# Substitutions in a minibinder against a Microbulbifer isochorismatase-like protein

The target is an isochorismatase-like domain-containing protein from Microbulbifer. Its site combines an exposed strand edge, a partly hydrophobic helix and surrounding charged loops.

Target sequence: MKSALLCIDLQHLCAVRGEGIFAAGDNCRFSNEEQEYFFDRLDNETLPNVQKLQAIFRDKGIEVLHIRTRTKTRDGRERTFWQKRAELLATPGSRESEFIDSVIPRGDELIINKTGSGPFGNTNIHALLVQLDVQQIYCCGVHTNTSIESTIRAAADYGYCPVLVSDATATVSQAQQDNCVERLDGQCCEVIQTAKLVEDFKHHLRSVG

Starting binder, 67 residues: MFFDNFDEVFRAFGIDEDDSDEEMERKLRDYLKALGINTDDIEFTENGEKHLLRILRDKFRRELRRR

Modelled complex:
């Protein structure tokens, strides 16, 4: 079973303190407690684990795909109703559309620009994955119970074998993180942690494709 | 998808066992465009298009050999 790593929404819109959805002001929809939890987890667990995943997948010659939220139009009129209501906008060339430096695309890795929560309903990612002969997708990035969950549920419905690398994901509270993982595990995906996955690849206990 | 099998793709895009790597990659670029795999949704990094074309070329050469 051929695999790919999907790195989801690791961008300035939704994963950098004080920027995008975390920009300072009365309109920020996340409490200080939620922001502190998210960035503590992101900086000390999620991003280091994504870096480990990118390293082992690149070493094994497995596809690393980068999914980001970015509009095609400058006013973002094609966004979902809820993205418009949330004022969630990353236009072409904007800071919000830029990847976080520590986990940027390398070499010949492909970028998928989505206009919804997950990529399957609004991009040609399915056609791409079919051409790559990919059946198993390892998912990491942010946020666990929005873009990641949407991606996993749609991928399962398309007939993929999704794997949630749970400690390479983050959302704004432990309760939301745990609840999301529990709801997906064994229903829509396999759940694994980064250290186990890296160990399995190093000992050839998982198919690289 | 437009196509039900490799034979339809070979005929539609004129893909032939005797194609050079360059000829096959050009035809495969047309194939990818027909699938809607383009720069708007799927953005190529520095060498991403060539990477994808090499993967497809190798896949299609394997399939041609089975004929």
């Amino acid at each position: 079973m051929k695999s790919a790593l999907l790195c989801i929404d690791l961008q300035h819109l939704c994963a950098v303190r004080g920027e995008g959805i975390f920009a300072a002001g009365d309109n920020c929809r996340f409490s200080n407690e939620e922001q502190e939890y998210f960035f503590d987890r992101l900086d000390n667990e999620t991003l280091p684990n994504v870096q480990k995943l990118q390293a082992i997948f690149r070493d094994k010659g497995i596809e690393v795909l980068h999914i980001r939220t970015r509009t095609k139009t400058r006013d973002g009129r094609e966004r979902t109703f809820w993205q418009k209501r949330a004022e969630l906008l990353a236009t072409p060339g904007s800071r919000e559309s830029e990847f976080i430096d520590s986990v940027i695309p390398r070499g010949d890795e492909l970028i998928i620009n989505k206009t919804g929560s997950g990529p399957f309903g609004n991009t040609n990612i399915h056609a791409l994955l079919v051409q790559l002969d990919v059946q198993q997708i390892y998912c990491c990035g942010v946020h666990t119970n929005t873009s990641i969950e949407s991606t996993i549920r749609a991928a399962a419905d398309y007939g993929y074998c999704p794997v949630l690398v749970s400690d390479a994901t983050a959302t704004v509270s432990q309760a939301q993180q745990d609840n999301c993982v529990e709801r997906l595990d064994g229903q829509c995906c396999e759940v694994i942690q980064t250290a186990k996955l890296v160990e399995d690849f190093k000992h050839h206990l998982r198919s690289v494709g | 998808m437009f196509f039900d099998n490799f034979d339809e793709v070979f005929r539609a895009f004129g893909i032939d066992e005797d194609d050079s790597d360059e000829e096959m990659e050009r035809k495969l670029r047309d194939y990818l465009k027909a699938l809607g795999i383009n720069t708007d949704d799927i953005e190529f990094t520095e060498n991403g298009e060539k990477h994808l074309l090499r993967i497809l070329r190798d896949k299609f050469r394997r399939e041609l050999r089975r004929r």

All structures and binding changes here are computed from modelled interfaces, not measured.

Initially, the binder's short strand, residues 42 to 44, pairs with the target strand at Ile111, while its second and third helices meet the target helix spanning Asn124 to Leu132. Substitutions always refer to the binder.

## Tyr31Phe, Asp41Ser, Ile42Tyr and Gly48Arg

Together, Tyr31Phe, Asp41Ser, Ile42Tyr and Gly48Arg are predicted to weaken binding relative to the starting design, which is kept. The variant cannot be placed reliably. Phenylalanine cannot form Tyr31's hydrogen bond to target Gln131, nor serine Asp41's salt bridge to target Lys72. Larger side chains may also crowd position 42, against target Asn124 and Leu128, and position 48, near target Asp108 and Leu110.

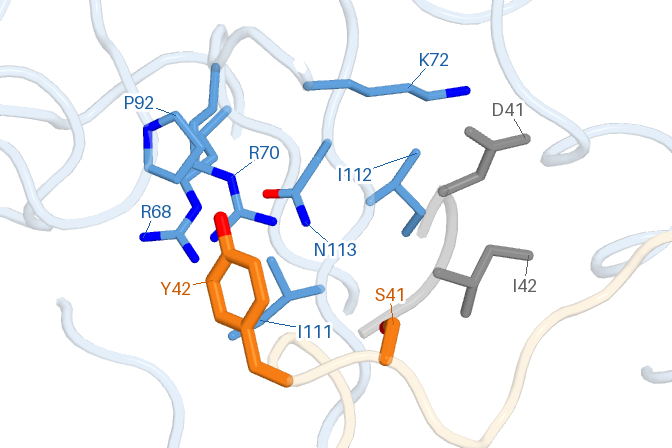
Asp41Ser and Ile42Tyr laid onto the earlier pose near target Lys72, Ile111 and Asn113, with old side chains gray, new ones orange and target residues blue. Here and below, any dashes link polar atoms that lie close in one sampled model; the text goes by what most predictions agree on, which may be fewer bonds.

## Leu35Val and Glu46Leu

With Leu35Val and Glu46Leu, predicted affinity decreases, so the starting design stays. No dependable complex emerges. Leu35, in the binder's second helix, rests against target Gln131, and valine is shorter and less suited to helices. Binder loop residue Glu46 only grazes target Gly107, though its replacement may also contribute.

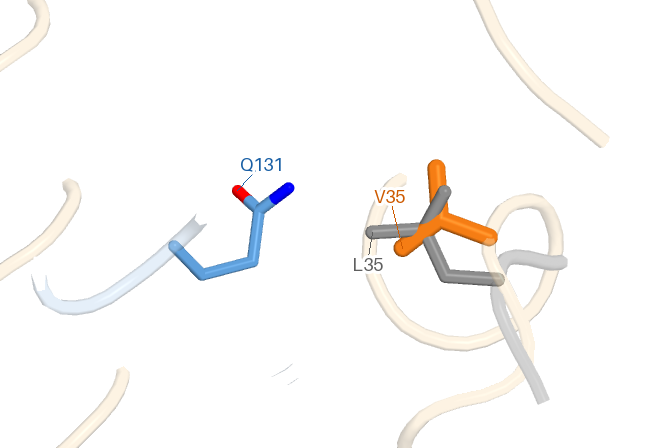
Leu35Val beside target Gln131.

## Tyr31Leu, Asp41Ser, Phe44Leu and Phe60Tyr

The combination of Tyr31Leu, Asp41Ser, Phe44Leu and Phe60Tyr is predicted to strengthen binding and becomes the best design so far. Position 31 loses its hydrogen bond to target Gln131, but the new Tyr60 hydroxyl supplies one from the binder's third helix. Binder Ser41 keeps the backbone pairing with target Asn113 and trades the salt bridge to target Lys72 for a hydrogen bond to the target's Asn124 backbone.

These gains may outweigh position 44's reduced contact with target Leu110 and binder Thr45's lost bonds to target Gly107 and Glu109. No single substitution can be credited.

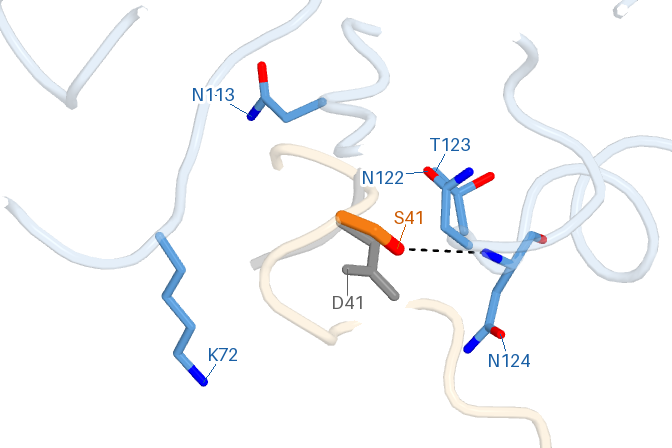
Asp41Ser among target Lys72, Asn113, Thr123 and Asn124.

## Leu44Ile and His51Tyr

Leu44Ile with His51Tyr is expected to hurt greatly compared with the best design so far, and is dropped. Its binding mode is uncertain. Binder Leu44 only brushes target Leu110, whereas His51, in the third helix, hydrogen-bonds to target Glu63 and Asp108. Tyrosine may be too long for that acidic niche.

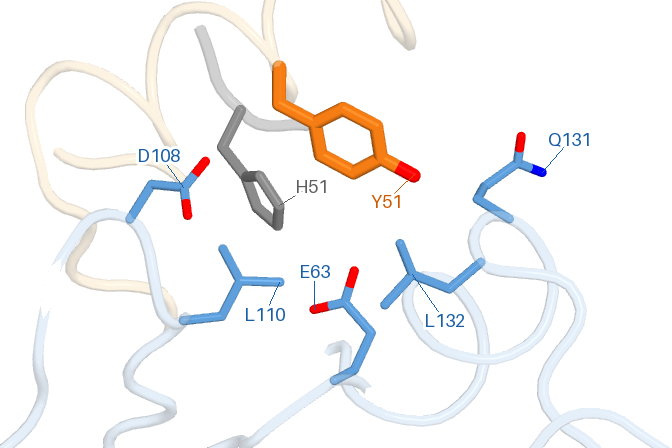
His51Tyr near target Glu63, Asp108 and Leu110.

## Met1Arg and Glu43Leu

With Met1Arg and Glu43Leu, predicted affinity decreases sharply, and neither is kept. The model finds no reliable placement. Binder Met1 has no stable contact, but Glu43 forms salt bridges with target Arg68 and Arg70 and a hydrogen bond with target Asn113. Leucine's side chain can make none of these, which probably explains the loss.

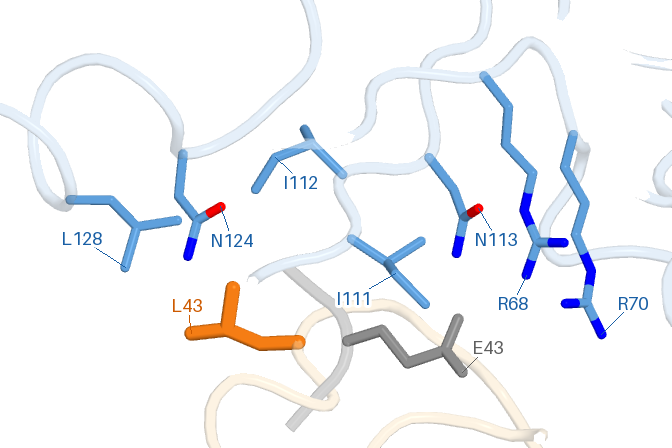
Glu43Leu facing target Arg68, Arg70 and Asn113.

## Ile37Ser and Ile55Lys

Ile37Ser and Ile55Lys are predicted to weaken binding severely and are discarded. Binder loop residue Ile37 lies against target Ala127 and Leu128, and third-helix Ile55 against target Leu132. Polar replacements plausibly cover this hydrophobic patch poorly, although no trustworthy structure confirms it.

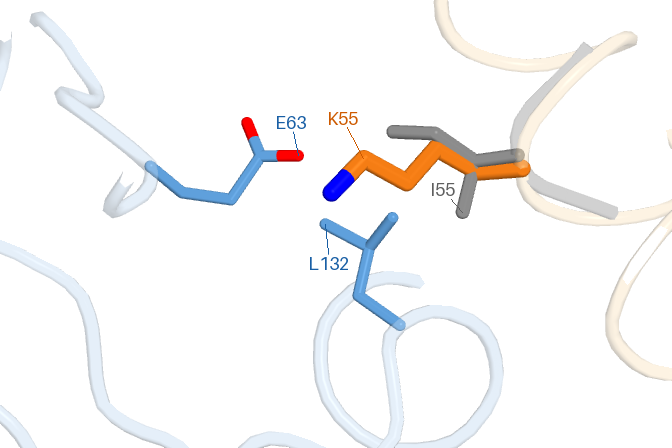
Ile55Lys near target Glu63 and Leu132.

## Phe2Glu and Ile55Val

Phe2Glu with Ile55Val is expected to help, and both are carried forward. Valine preserves the hydrophobic contact with target Leu132, while position 2 has no steady partner before or after. Binder Ser41 loses its bond to target Asn124. The contacts do not explain the gain.

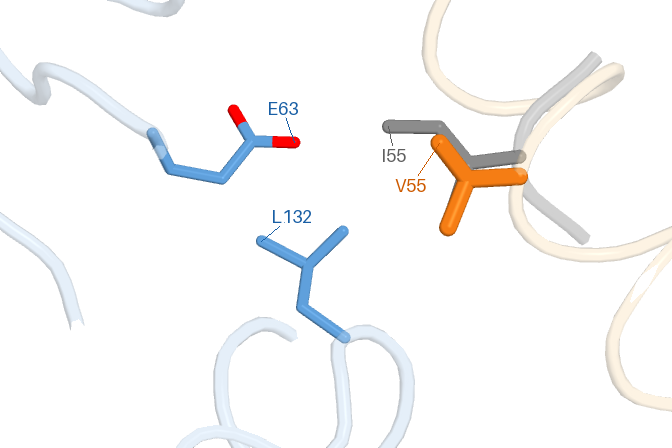
Ile55Val near target Glu63 and Leu132.

## Leu35Ala, Glu43Arg, Leu52Tyr and Arg62Lys

Leu35Ala, Glu43Arg, Leu52Tyr and Arg62Lys bring a large decrease in predicted affinity, leaving the best design so far unchanged. The geometry is uncertain, but arginine at 43 would likely repel target Arg68 and Arg70. Alanine offers target Gln131 less surface, and tyrosine may not fit where binder Leu52 meets target Leu128 and Leu132. Binder Arg62 only skims target Asp133.

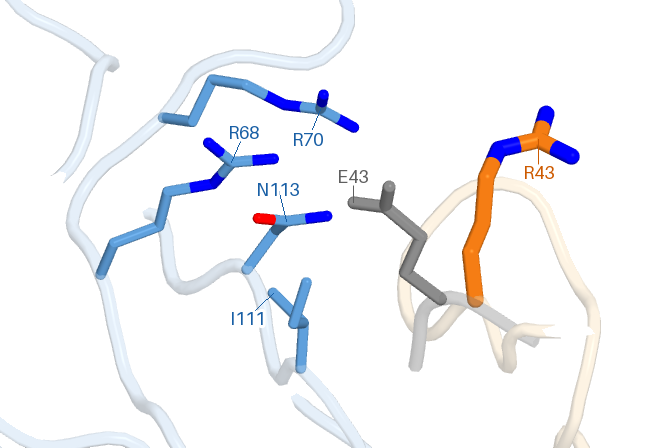
Glu43Arg superimposed on the earlier pose, with target Arg68, Arg70, Ile111 and Asn113.

## Asp40Pro, Glu43Pro, Lys59Leu and Tyr60Gln

The design carrying Asp40Pro, Glu43Pro, Lys59Leu and Tyr60Gln is predicted to bind far more weakly and is set aside. Without a dependable complex, the reasons are inferred. Proline at 43 lacks both the charge and the amide hydrogen for pairing with target Ile111, and proline at 40 may disturb the backbone bond to target Asn113. Leucine forfeits Lys59's salt bridge to target Asp133, and glutamine may not reach target Gln131.

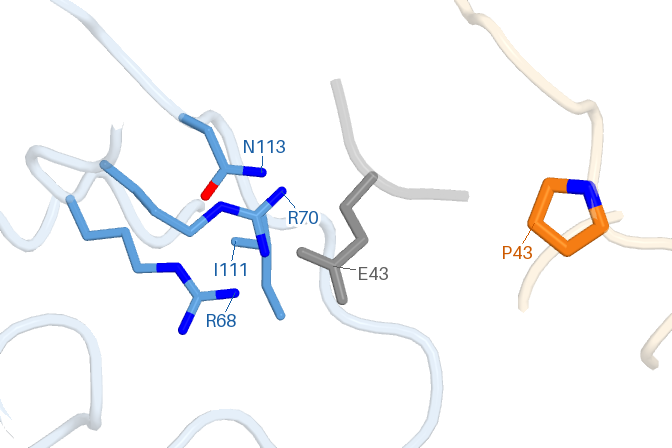
Glu43Pro overlaid on the earlier pose, with target Arg68, Arg70, Ile111 and Asn113.

## Lys33Arg and Glu46Pro

Lys33Arg and Glu46Pro leave predicted affinity essentially unchanged and are not adopted. Neither second-helix position 33 nor loop position 46 engages the target steadily, before or after. Binder Ser41 regains its bond to target Asn124 without evident benefit.

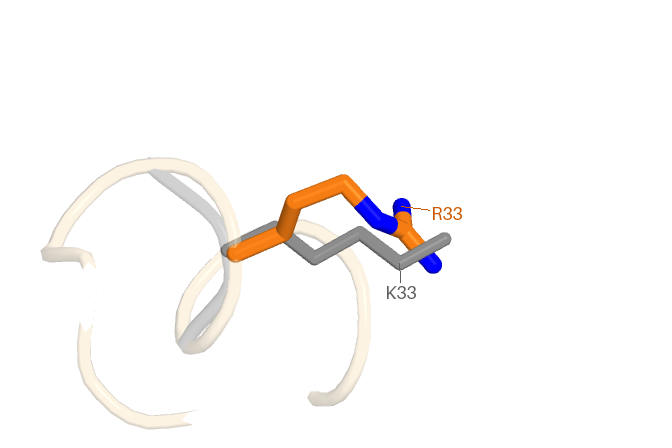
Lys33Arg, with no target residue near enough to draw.

## Asn5Ser and Asp16Asn

Asn5Ser and Asp16Asn are expected to make little difference, so the best design so far stands. Both loop positions lack stable target contacts with either side chain, consistent with this outcome.

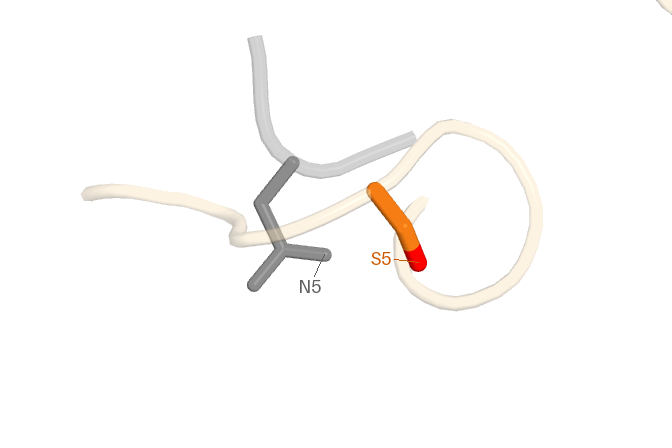
Asn5Ser, with no target residue within drawing range.

## Leu31Tyr, Leu44Phe, Val55Ile and Tyr60Phe

Restoring starting residues through Leu31Tyr, Leu44Phe, Val55Ile and Tyr60Phe is predicted to weaken binding, and the set is dropped. The hydrogen bond to target Gln131 moves from position 60 back to 31. Binder Phe44 regains close contact with target Leu110, and position 55 still meets target Leu132. Nearby contacts rearrange: binder Ile37 leaves target Leu128, and binder Asp40 trades its backbone bond to target Asn113 for a salt bridge to target Lys72. Losing the Tyr60 hydroxyl may matter, but its effect is not isolated.

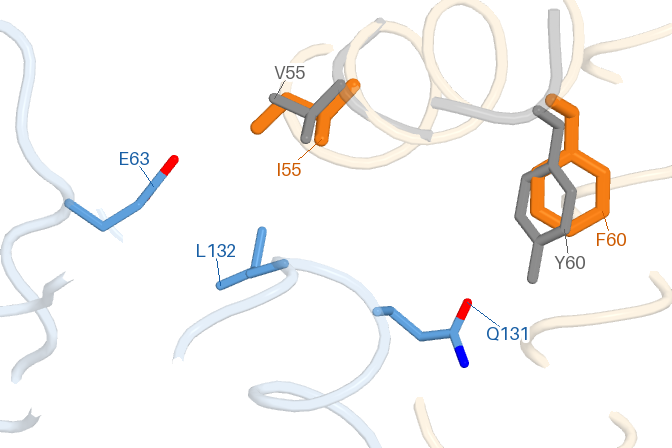
Val55Ile and Tyr60Phe beside target Glu63, Gln131 and Leu132.

## Asp4Glu, Gly36Lys, Asp40Lys and Glu43Leu

Asp4Glu, Gly36Lys, Asp40Lys and Glu43Leu together are expected to hurt badly, and none is retained. How this variant would sit is unclear. Leucine at 43 again removes the acidic partner of target Arg68 and Arg70, and lysine at 40 may repel target Lys72, which the aspartate touches. Binder Gly36 only brushes target Asn124, and Asp4 makes no lasting contact.

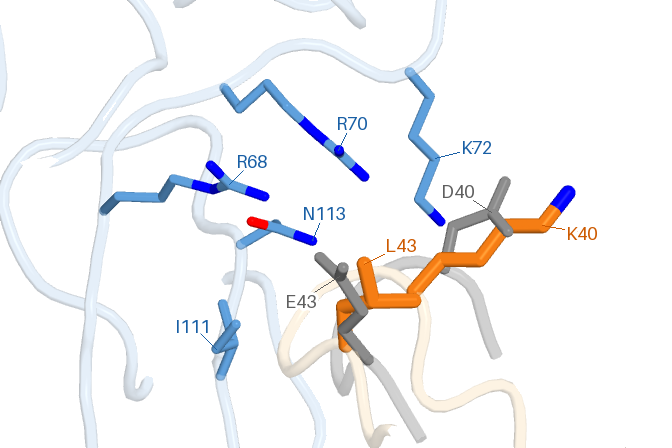
Glu43Leu and Asp40Lys laid onto the earlier pose near target Arg68, Arg70, Lys72 and Asn113.

## Asn38Gly and Leu44Phe

With Asn38Gly and Leu44Phe, predicted affinity increases greatly, giving a new best design so far. The phenylalanine ring lies against target Leu110, which leucine scarcely reaches. Position 38 has no steady contact either way, though glycine may ease the loop's turn. Elsewhere, binder Glu2 now meets target His126 and Val130 and bonds through its backbone to target Gln131, while contacts with target Ala127 and Lys72 and a hydrogen bond to target Asp108 are lost. Leu44Phe also appears in an earlier, discarded design, so any benefit may depend on context, or Gly38 may contribute substantially.

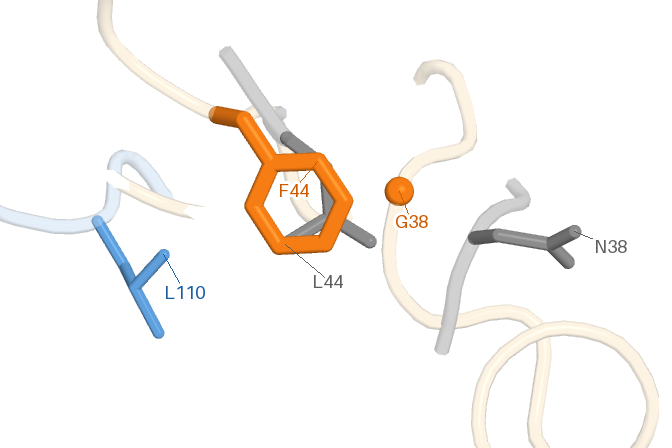
Leu44Phe and Asn38Gly, with target Leu110.

## Ser41Asp and Tyr60Phe

Ser41Asp with Tyr60Phe is predicted to weaken binding and is not kept. Aspartate restores the salt bridge to target Lys72 and preserves the contacts with target Asn113 and Thr123, but phenylalanine loses the hydrogen bond to target Gln131. The salt bridge apparently does not compensate, though either substitution could be responsible.

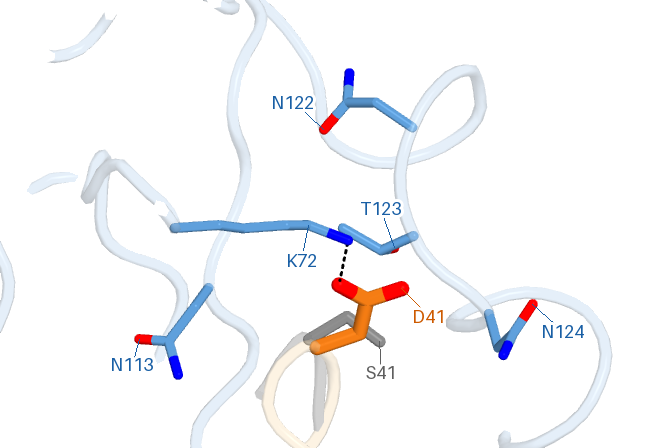
Ser41Asp among target Lys72, Asn113, Thr123 and Asn124.

## Final design and interface preferences

The best design overall carries Phe2Glu, Tyr31Leu, Asn38Gly, Asp41Ser, Ile55Val and Phe60Tyr. Its interface is modelled with confidence, and it is predicted to bind far more strongly than the starting design.

Final sequence: MEFDNFDEVFRAFGIDEDDSDEEMERKLRDLLKALGIGTDSIEFTENGEKHLLRVLRDKYRRELRRR

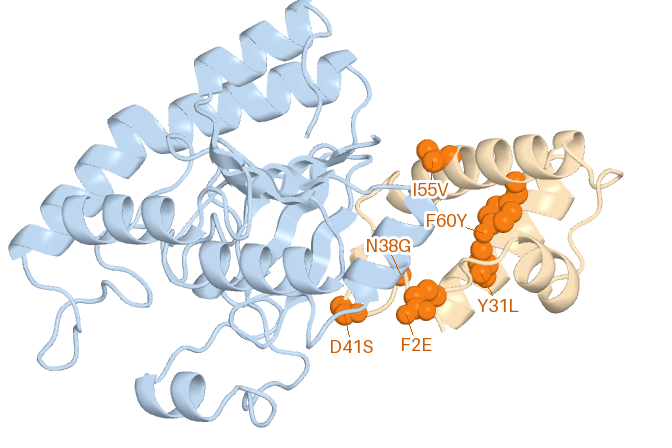
The whole final complex, with the target pale blue, the binder pale orange and side chains that differ from the start as orange spheres.

The predictions favor a binder backbone paired with target Ile111 and Asn113, with glutamate at 43 facing target Arg68 and Arg70 and phenylalanine at 44 against target Leu110. They favor aliphatic side chains at binder positions 35, 37, 42, 52, 55 and 56, around target Leu128, Gln131 and Leu132. Polar partners complete the interface: binder His51 for target Glu63, binder Lys59 for target Asp133, and binder Tyr60 for target Gln131. Binder Glu2, Gly38 and Ser41 accompany predicted gains, though no substitution is tested alone.

The predictions disfavor designs that replace Glu43, put polar residues on the hydrophobic patch, shorten Leu35, or introduce tyrosine at 42, 51 or 52. The substitutions tried at binder positions 5, 16, 33 and 46 appear neutral.